What a minus agglutinin surface asks of a small binder

The target is minus agglutinin from Archangiaceae, possibly just one domain of it: MVDPNAQKQEESEAKPESSGSNRGPPAPLTLERRRPECEPRPVSHLGGDALHDWCADTFPPNYYPGKDVLVDGKRFDALQVGAPVLWEIKTDRFDTYTPFLRNRVISDQVEELRREREIAVACGYGFVVGVSSAAHRTVLLNEEPLLEIVLTGC
The starting binder, a 68-residue miniprotein and the first parent sequence: QERLAAAEAYAKSSPKARAEYEAFYRRLKSQGPDQLREIISNFERQLEHAPNYPRLQANRELARRVLQ

Predicted structure:
């Protein structure tokens, strides 16, 4: 019969480590979850675009409010609460761009999004892109149909 | 009721917060009705993952009001 006093020695670890959040970041979905490079590391937003940062903190329920997250050396705009999903937020007003600017923007974005998706999937995360306008979603999906893209309004 | 008040309180918390709230509101007003319905549905899906996220609740209500 074990005395309840054993709770005392056990006590300290109940507070320091678990005192903050008892829920860690969502685990990757793969068998290789918890690879060191796949651990999400919160980092400050780069700044310079307040609407973008606001959108990244408010459309997806960001697990690290006010922060981006590094996974395998790649920066993502948010890690979702409640699901192992990494987010990239685009706030481009794409429907107002000239055709030249659209081509430049899409070329750069598709290349980066492909790389981000590959890293997210390899680490067992889902990957979702948020865009402001349906026109932007249509053009991105024409170039890379494997992307999952949702309308944010921001 | 409480969700709308929270969004307004946030907008009053600083000039930066007010600018962000107003920018989002203008973005929502520029959406068509079908896009607004989709955006509202997307907010509802996110709330299934995080039902106690007050800003998400407030933003959904803002989009609903713009649709009307």
């Amino acid at each position: 019969m074990v005395d309840p006093n054993a709770q005392k020695q056990e006590e300290s670890e109940a507070k320091p480590e678990s005192s903050g959040s008892n829920r860690g970041p969502p685990a990757p979905l793969t068998l290789e979850r918890r690879r060191p490079e796949c651990e999400p590391r919160p980092v400050s937003h780069l700044g310079g675009d307040a609407l973008h940062d606001w959108c990244a903190d408010t459309f997806p329920p960001n697990y690290y409010p006010g922060k981006d997250v590094l996974v395998d050396g790649k920066r993502f705009d948010a890690l979702q609460v409640g699901a192992p999903v990494l987010w990239e937020i685009k706030t481009d007003r794409f429907d107002t761009y000239t055709p030249f600017l659209r081509n430049r923007v899409i070329s750069d974005q598709v290349e980066e999004l492909r790389r981000e998706r590959e890293i997210a999937v390899a680490c067992g995360y889902g990957f979702v892109v948020g865009v402001s306008s349906a026109a932007h979603r249509t053009v991105l999906l024409n170039e890379e149909p494997l992307l999952e893209i949702v309308l944010t309004g921001c | 009721q409480e969700r709308l008040a929270a969004a307004e309180a946030y907008a009053k918390s600083s000039p930066k917060a007010r600018a962000e709230y107003e920018a989002f509101y203008r973005r929502l007003k520029s959406q068509g009705p079908d896009q607004l319905r989709e955006i509202i549905s997307n907010f509802e899906r996110q709330l299934e993952h995080a039902p106690n996220y007050p800003r998400l609740q407030a933003n959904r209500e803002l989009a609903r009001r713009v649709l009307q």
Every structure here is computed, and every change in binding is a structure prediction model's own judgment of the interface, not a laboratory measurement.

Start with Glu20, on the binder's helix 2, which rests against the target's Trp54. Swap Glu20 to Gly, and nearly the whole side chain disappears. Would this variant bind the target weaker than the parent sequence, or stronger? Probably neither; the prediction puts them roughly equal, so Glu20 stays. Gly20 makes only faint contact with the target's Ala50, Leu51 and Trp54. Meanwhile the binder's Lys16 reaches Ala50 and forms a salt bridge with the target's Asp53, which may make up for the loss.

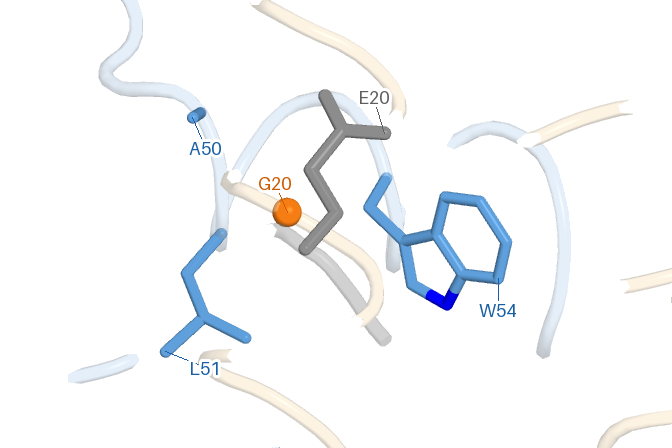
Glu20 to Gly, with the old side chain in gray, the new residue in orange and the target's Ala50, Leu51 and Trp54 in blue. Here and below, any dashes link polar atoms that lie close in one sampled model; the text counts only contacts that most of the models share.

Now Tyr53, in the loop before the binder's helix 4. Its side chain hydrogen-bonds to the target's backbone at Asp57 and lies against Pro61. Does the swap Tyr53 to Ile weaken binding? No, predicted binding looks unaffected, and the parent sequence keeps its Tyr. Ile53 has no polar group to offer that backbone, and it holds no steady contact with the target at all. Visible contacts are lost at no predicted cost, so they probably contribute little here.

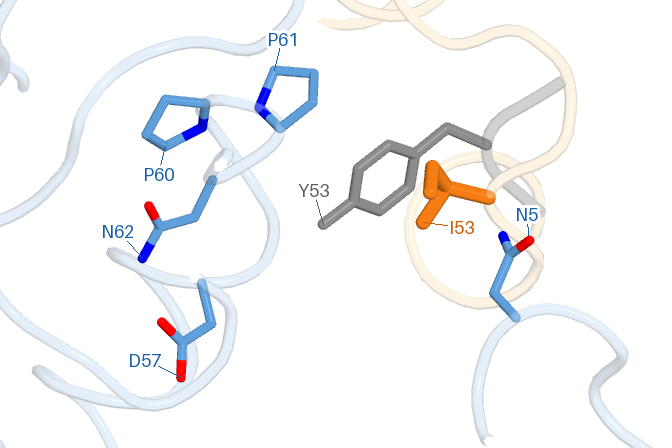
Tyr53 to Ile, with the target's Asn5, Asp57, Pro60, Pro61 and Asn62.

Lys16, on helix 2, has no steady contact with the target in the parent sequence. Would Lys16 to Arg tighten or loosen the grip on the target? Neither, likely: the two are predicted to be about equal, and Lys16 remains. Arg16 also stays clear of the target. Small shifts appear elsewhere, as the binder's Arg27 gains Cys154 but drops a hydrogen bond to Ser132, and Gln46 meets Phe59. One positive side chain replacing another, away from the contact surface, plausibly changes little.

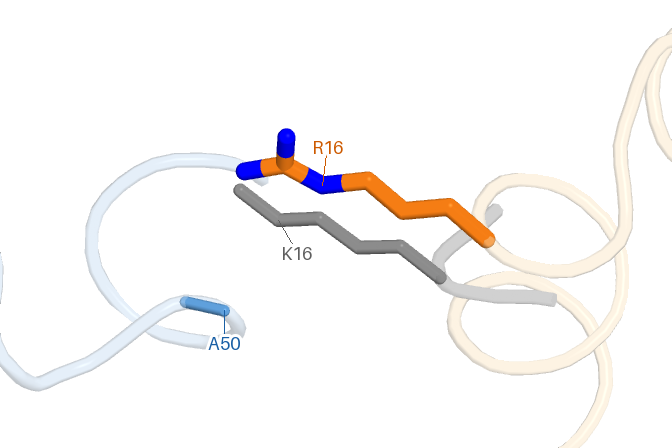
Lys16 to Arg, with the target's Ala50.

Arg27 is much busier. From helix 2 it lies along the target's Leu51 and Arg93, and its side chain hydrogen-bonds to Ser132 and to the backbone at Thr91 and Cys154. It does all this despite sitting near the like charge of Arg93. Does Arg27 to Tyr strengthen the binding of the binder to the target? No, predicted binding gets far weaker, and Arg27 is kept. The model no longer settles on a reliable placement for the variant, so there are no new contacts to read. Tyr is aromatic and uncharged, and probably cannot replace Arg's several hydrogen bonds.

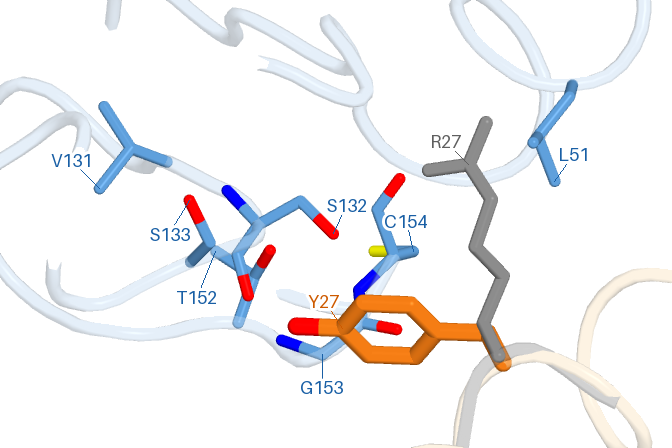
Arg27 to Tyr, laid onto the earlier design's pose, with the target's Leu51, Val131, Ser132, Ser133, Thr152, Gly153 and Cys154.

The next trial makes two swaps together. Gln31, in the loop after helix 2, hydrogen-bonds through its side chain to the target's backbone at Ser132; Leu56, on helix 4, presses on Pro61. Statement: Gln31 to His with Leu56 to Tyr would impair recognition of the target. True? True, recognition is predicted to be badly impaired, and neither swap is carried forward. Yet Tyr56 touches Thr58, Phe59, Pro60 and Pro61 and hydrogen-bonds to the backbone at Phe59 and Pro60, while His31 moves to Gly153. The contact list does not explain the drop, and the pair leaves open which swap is to blame.

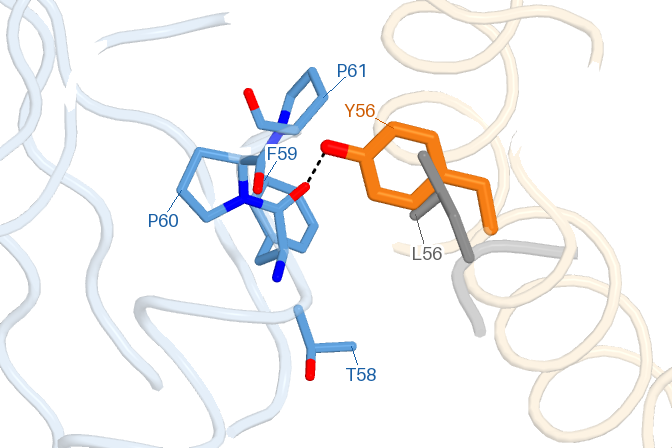
Leu56 to Tyr, with the target's Thr58, Phe59, Pro60 and Pro61.

Asn59, also on helix 4, leans on the target's Trp54. Swap Asn59 to His. Would this variant bind the target weaker than the parent sequence, or stronger? Stronger, most likely, so His59 joins the parent sequence. His59 keeps Trp54, adds a hydrogen bond to it, and also touches Thr58. A plausible reason is that His brings a flat aromatic ring along with polar nitrogens, which suits a neighbor like Trp54.

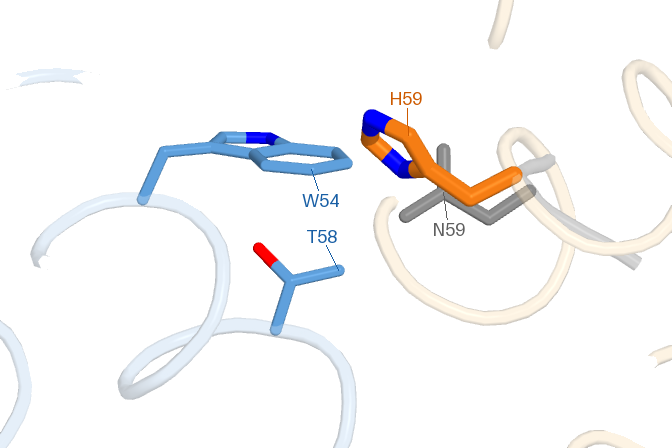
Asn59 to His, with the target's Trp54 and Thr58.

With His59 in place, look at Gln46 on helix 3. It touches the target's Phe59, Pro61 and Trp87 and hydrogen-bonds to Gln80. Does Gln46 to Phe weaken binding? Yes, by a wide margin in the prediction, and Gln46 stays. Phe46 actually touches more residues: Phe59, Pro60, Pro61, Gln80 and Trp87. But it cannot hydrogen-bond through its side chain, and the binder's His49 also loses its hydrogen bond to Gln80. Lost polar contacts are a likely part of the cost.

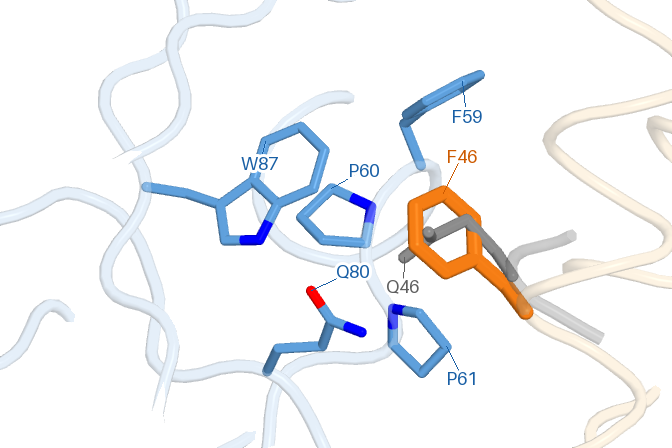
Gln46 to Phe, with the target's Phe59, Pro60, Pro61, Gln80 and Trp87.

Another pair: Tyr21 to Met, on helix 2 and without steady target contact, and Gln31 to Lys, in the loop where Gln31 hydrogen-bonds to the target's backbone at Ser132. Would the two swaps tighten or loosen the grip on the target? Tighten it, by prediction, and both enter the parent sequence. Met21 still touches nothing on the target. Lys31 keeps the backbone hydrogen bond and adds one to the side chain of Ser132, while Gln35 gains contacts with Ala134. The longer, charged Lys31 may help, but the swaps were not tested separately.

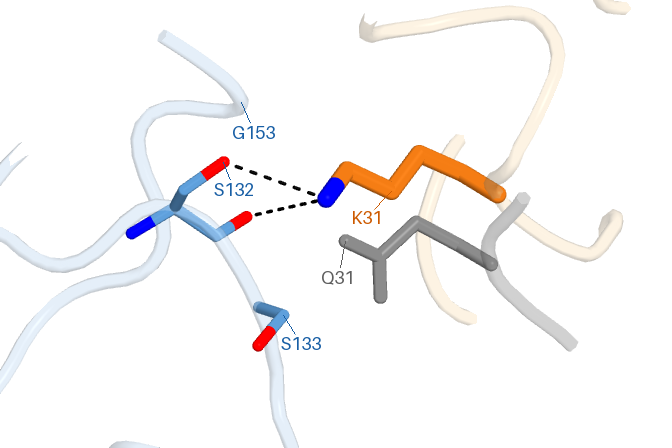
Gln31 to Lys, with the target's Ser132, Ser133 and Gly153.

Ile39 sits on helix 3 against the target's Leu151, Thr152 and Gly153. Consider Ile39 to Leu, a swap between two greasy side chains of equal size. Does it strengthen the binding of the binder to the target? No, predicted binding gets far weaker, and Ile39 remains. The model offers no dependable pose for the variant, so its contacts cannot be compared. Since size and greasiness barely change, the different branching of the side chain is the likeliest culprit.

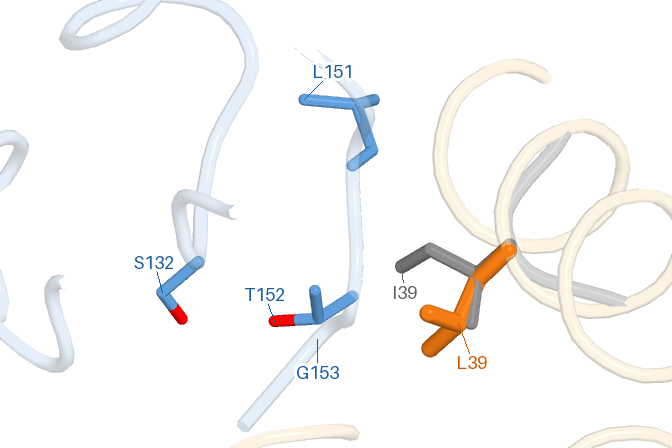
Ile39 to Leu, laid onto the earlier design's pose, with the target's Ser132, Leu151, Thr152 and Gly153.

Return to Arg27, which now touches the target's Leu51, Thr91, Arg93 and Cys154 and still hydrogen-bonds to the backbone at Thr91 and Cys154. Pair Arg27 to Leu with Asn52 to Ala, a loop position without steady target contact. Statement: these two swaps would impair recognition of the target. True? True, recognition is predicted to suffer greatly, and both are dropped. Leu27 touches only Cys154, and the whole binder shifts: Phe24 trades Gly153 and Cys154 for Phe59, and Glu20 leaves Trp54. An uncharged Leu cannot make Arg's hydrogen bonds, a probable factor, though the pair hides each swap's share.

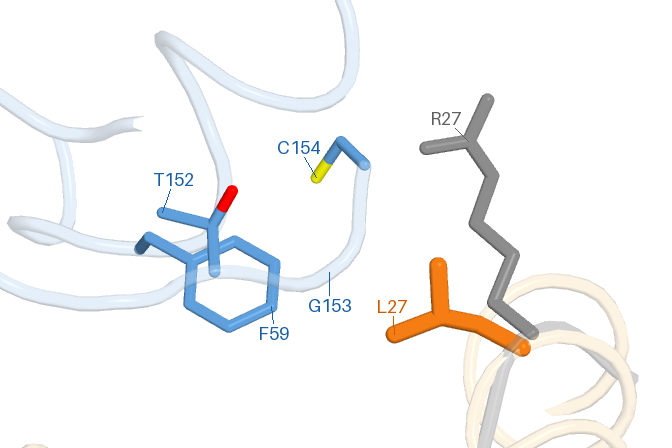
Arg27 to Leu, with the old binder laid onto the new pose and the target's Phe59, Thr152, Gly153 and Cys154.

Gln46 to Phe comes round again, now in a parent sequence carrying Met21 and Lys31. Here Gln46 touches the target's Phe59 and Pro61, and its side chain hydrogen-bonds to the backbone at Phe59. Would the variant bind the target weaker than the parent sequence, or stronger? Weaker, most likely, so Gln46 stays. Phe46 spreads over Phe59, Pro60, Pro61 and Trp87, but the backbone hydrogen bond goes, as does the one from the binder's His49 to Gln80. Again, greasy contact seems not to repay the lost polar ones.

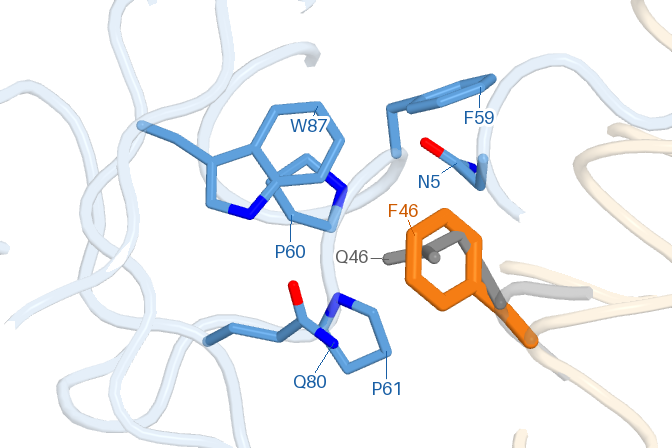
Gln46 to Phe in the updated parent sequence, with the target's Asn5, Phe59, Pro60, Pro61, Gln80 and Trp87.

What about an aromatic ring that does carry a polar group? Take Gln46 to Tyr, together with Asn52 to Arg at the loop position that has no steady target contact. Do these swaps weaken binding? Yes, in the prediction they do, and neither is kept. Tyr46 touches Phe59, Pro61, Gln80 and Trp87 but does not restore the hydrogen bond to the backbone at Phe59, and His49 loses Gln80 once more. Arg52 only grazes Ser19. The bulkier ring may fit poorly, though Arg52 could share the blame.

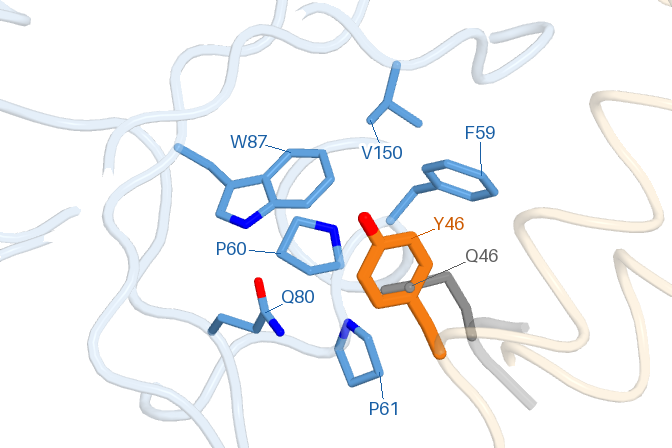
Gln46 to Tyr, with the target's Phe59, Pro60, Pro61, Gln80, Trp87 and Val150.

Asn52 can also be tried alone. Would Asn52 to Asp tighten or loosen the grip on the target? Neither, likely; the prediction is about level, and Asn52 stays. Like Asn52 before it, Asp52 has no steady contact with the target. A new negative charge out here apparently finds no partner close enough to matter.

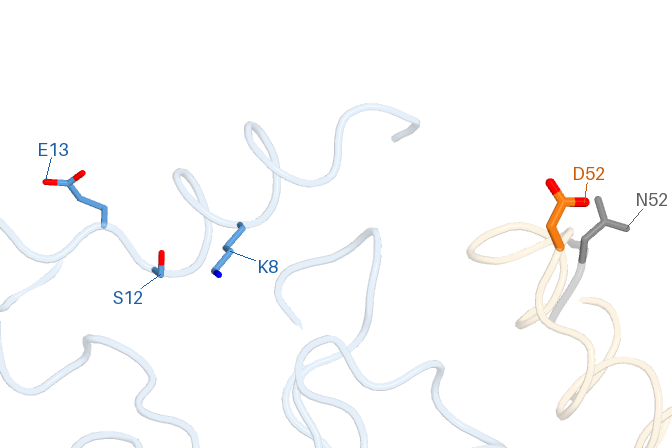
Asn52 to Asp, with the target's Lys8, Ser12 and Glu13.

Two helix 2 residues change next: Glu20 to Asn, leaving the contact with the target's Trp54, and Arg27 to Gln, at the site touching Leu51, Thr91, Arg93 and Cys154 with hydrogen bonds to the backbone at Thr91 and Cys154. Does this pair strengthen the binding of the binder to the target? No, predicted binding gets far weaker, and both originals stay. No trustworthy pose emerges. Gln is polar but shorter than Arg and uncharged, so it may not reach the same partners; still, the pair cannot be divided.

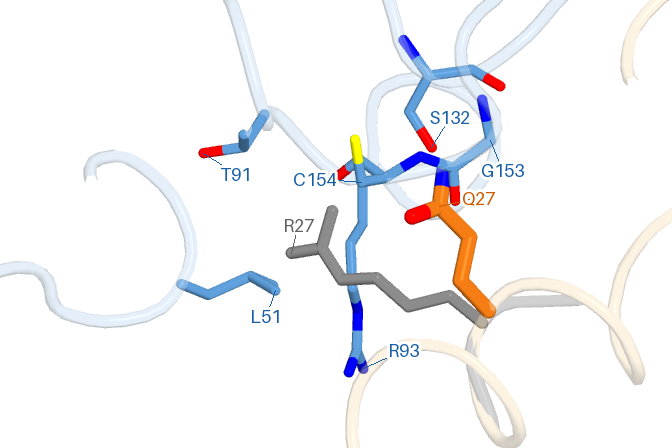
Arg27 to Gln, laid onto the earlier design's pose, with the target's Leu51, Thr91, Arg93, Ser132, Gly153 and Cys154.

Ala50, in the loop after helix 3, rests on the target's Pro61. Statement: Ala50 to Asn would impair recognition of the target. True? True, recognition is predicted to be impaired, and Ala50 is retained. Asn50 still touches Pro61, and the binder's Tyr53 even gains Thr58, so the contacts do not account for the loss. Perhaps a larger, more polar side chain is simply less at ease against Pro61.

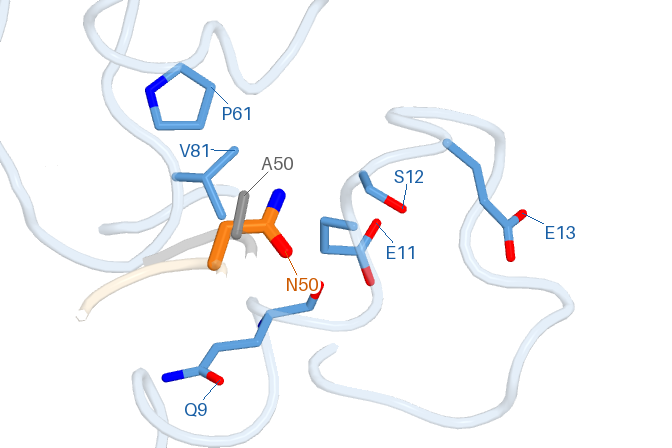
Ala50 to Asn, with the target's Gln9, Glu11, Ser12, Glu13, Pro61 and Val81.

Phe43, on helix 3, stacks its bulk against the target's Phe59. Swap Phe43 to Trp. Would this variant bind the target weaker than the parent sequence, or stronger? Stronger, most likely, and Trp43 enters the parent sequence. It keeps Phe59, adds Thr58, and its side chain hydrogen-bonds to the backbone at Thr152. Trp is a larger aromatic that also carries a polar NH, so it can probably do both jobs at once.

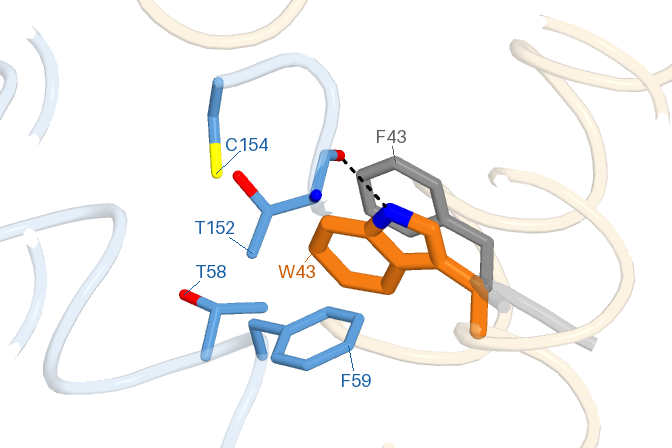
Phe43 to Trp, with the target's Thr58, Phe59, Thr152 and Cys154.

Arg55, on helix 4, touches the target's Thr58 and hydrogen-bonds to it. Does Arg55 to Thr weaken binding? No, predicted binding looks unaffected, and the parent sequence keeps Arg55. Thr55 still touches Thr58 but without the hydrogen bond. That bond, at the end of a long flexible side chain, is probably worth little here.

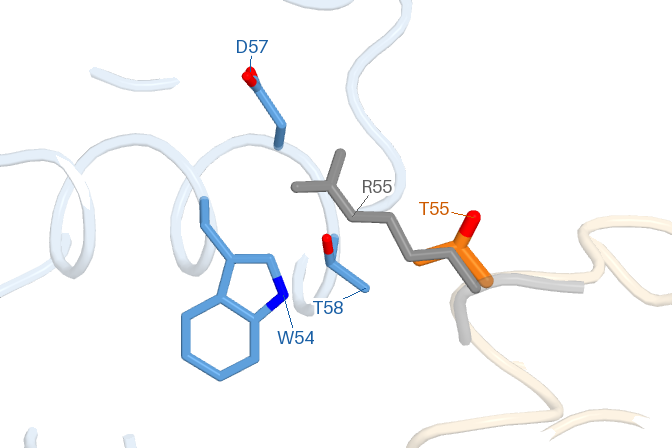
Arg55 to Thr, with the target's Trp54, Asp57 and Thr58.

The best design overall is therefore the parent sequence with Met21, Lys31, Trp43 and His59, predicted to bind far better than the starting binder: QERLAAAEAYAKSSPKARAEMEAFYRRLKSKGPDQLREIISNWERQLEHAPNYPRLQAHRELARRVLQ

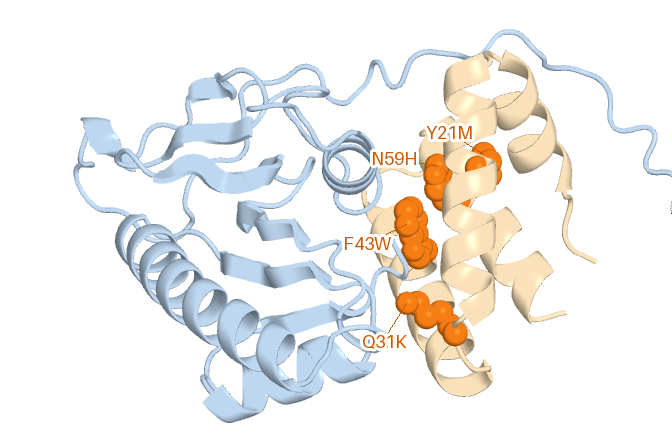
The whole final complex, with the target in pale blue, the binder in pale orange and the side chains that differ from the start as orange spheres.

What does this target want from a binder? The predictions favor a long, positively charged Arg at 27, able to hydrogen-bond to the backbone at Thr91 and Cys154. Tyr fails there alone, and Leu and Gln fail in pairs. They favor Ile at 39, where even Leu is costly, and a large aromatic at 43, with Trp ahead of Phe beside the target's Phe59. At 59, His suits Trp54 better than Asn does.

At 46, keep the polar Gln: Phe loses in two parent sequences, and Tyr loses alongside another swap. At 50, small Ala is preferred to Asn. Lys31 looks promising next to Ser132, but it arrived with Met21, so its share is unproven. Leu56 is best left alone, with the caution that Tyr56 was tried only beside His31.

Other places are forgiving. Single swaps at 16, 20, 52, 53 and 55 leave the prediction about level, even where contacts vanish. Glu38, which forms a salt bridge with the target's Arg137, was never varied, so its importance is only a reasonable guess. Above all, avoid trading well-placed hydrogen bonds for greasy bulk, and do not judge a swap by how many residues it touches.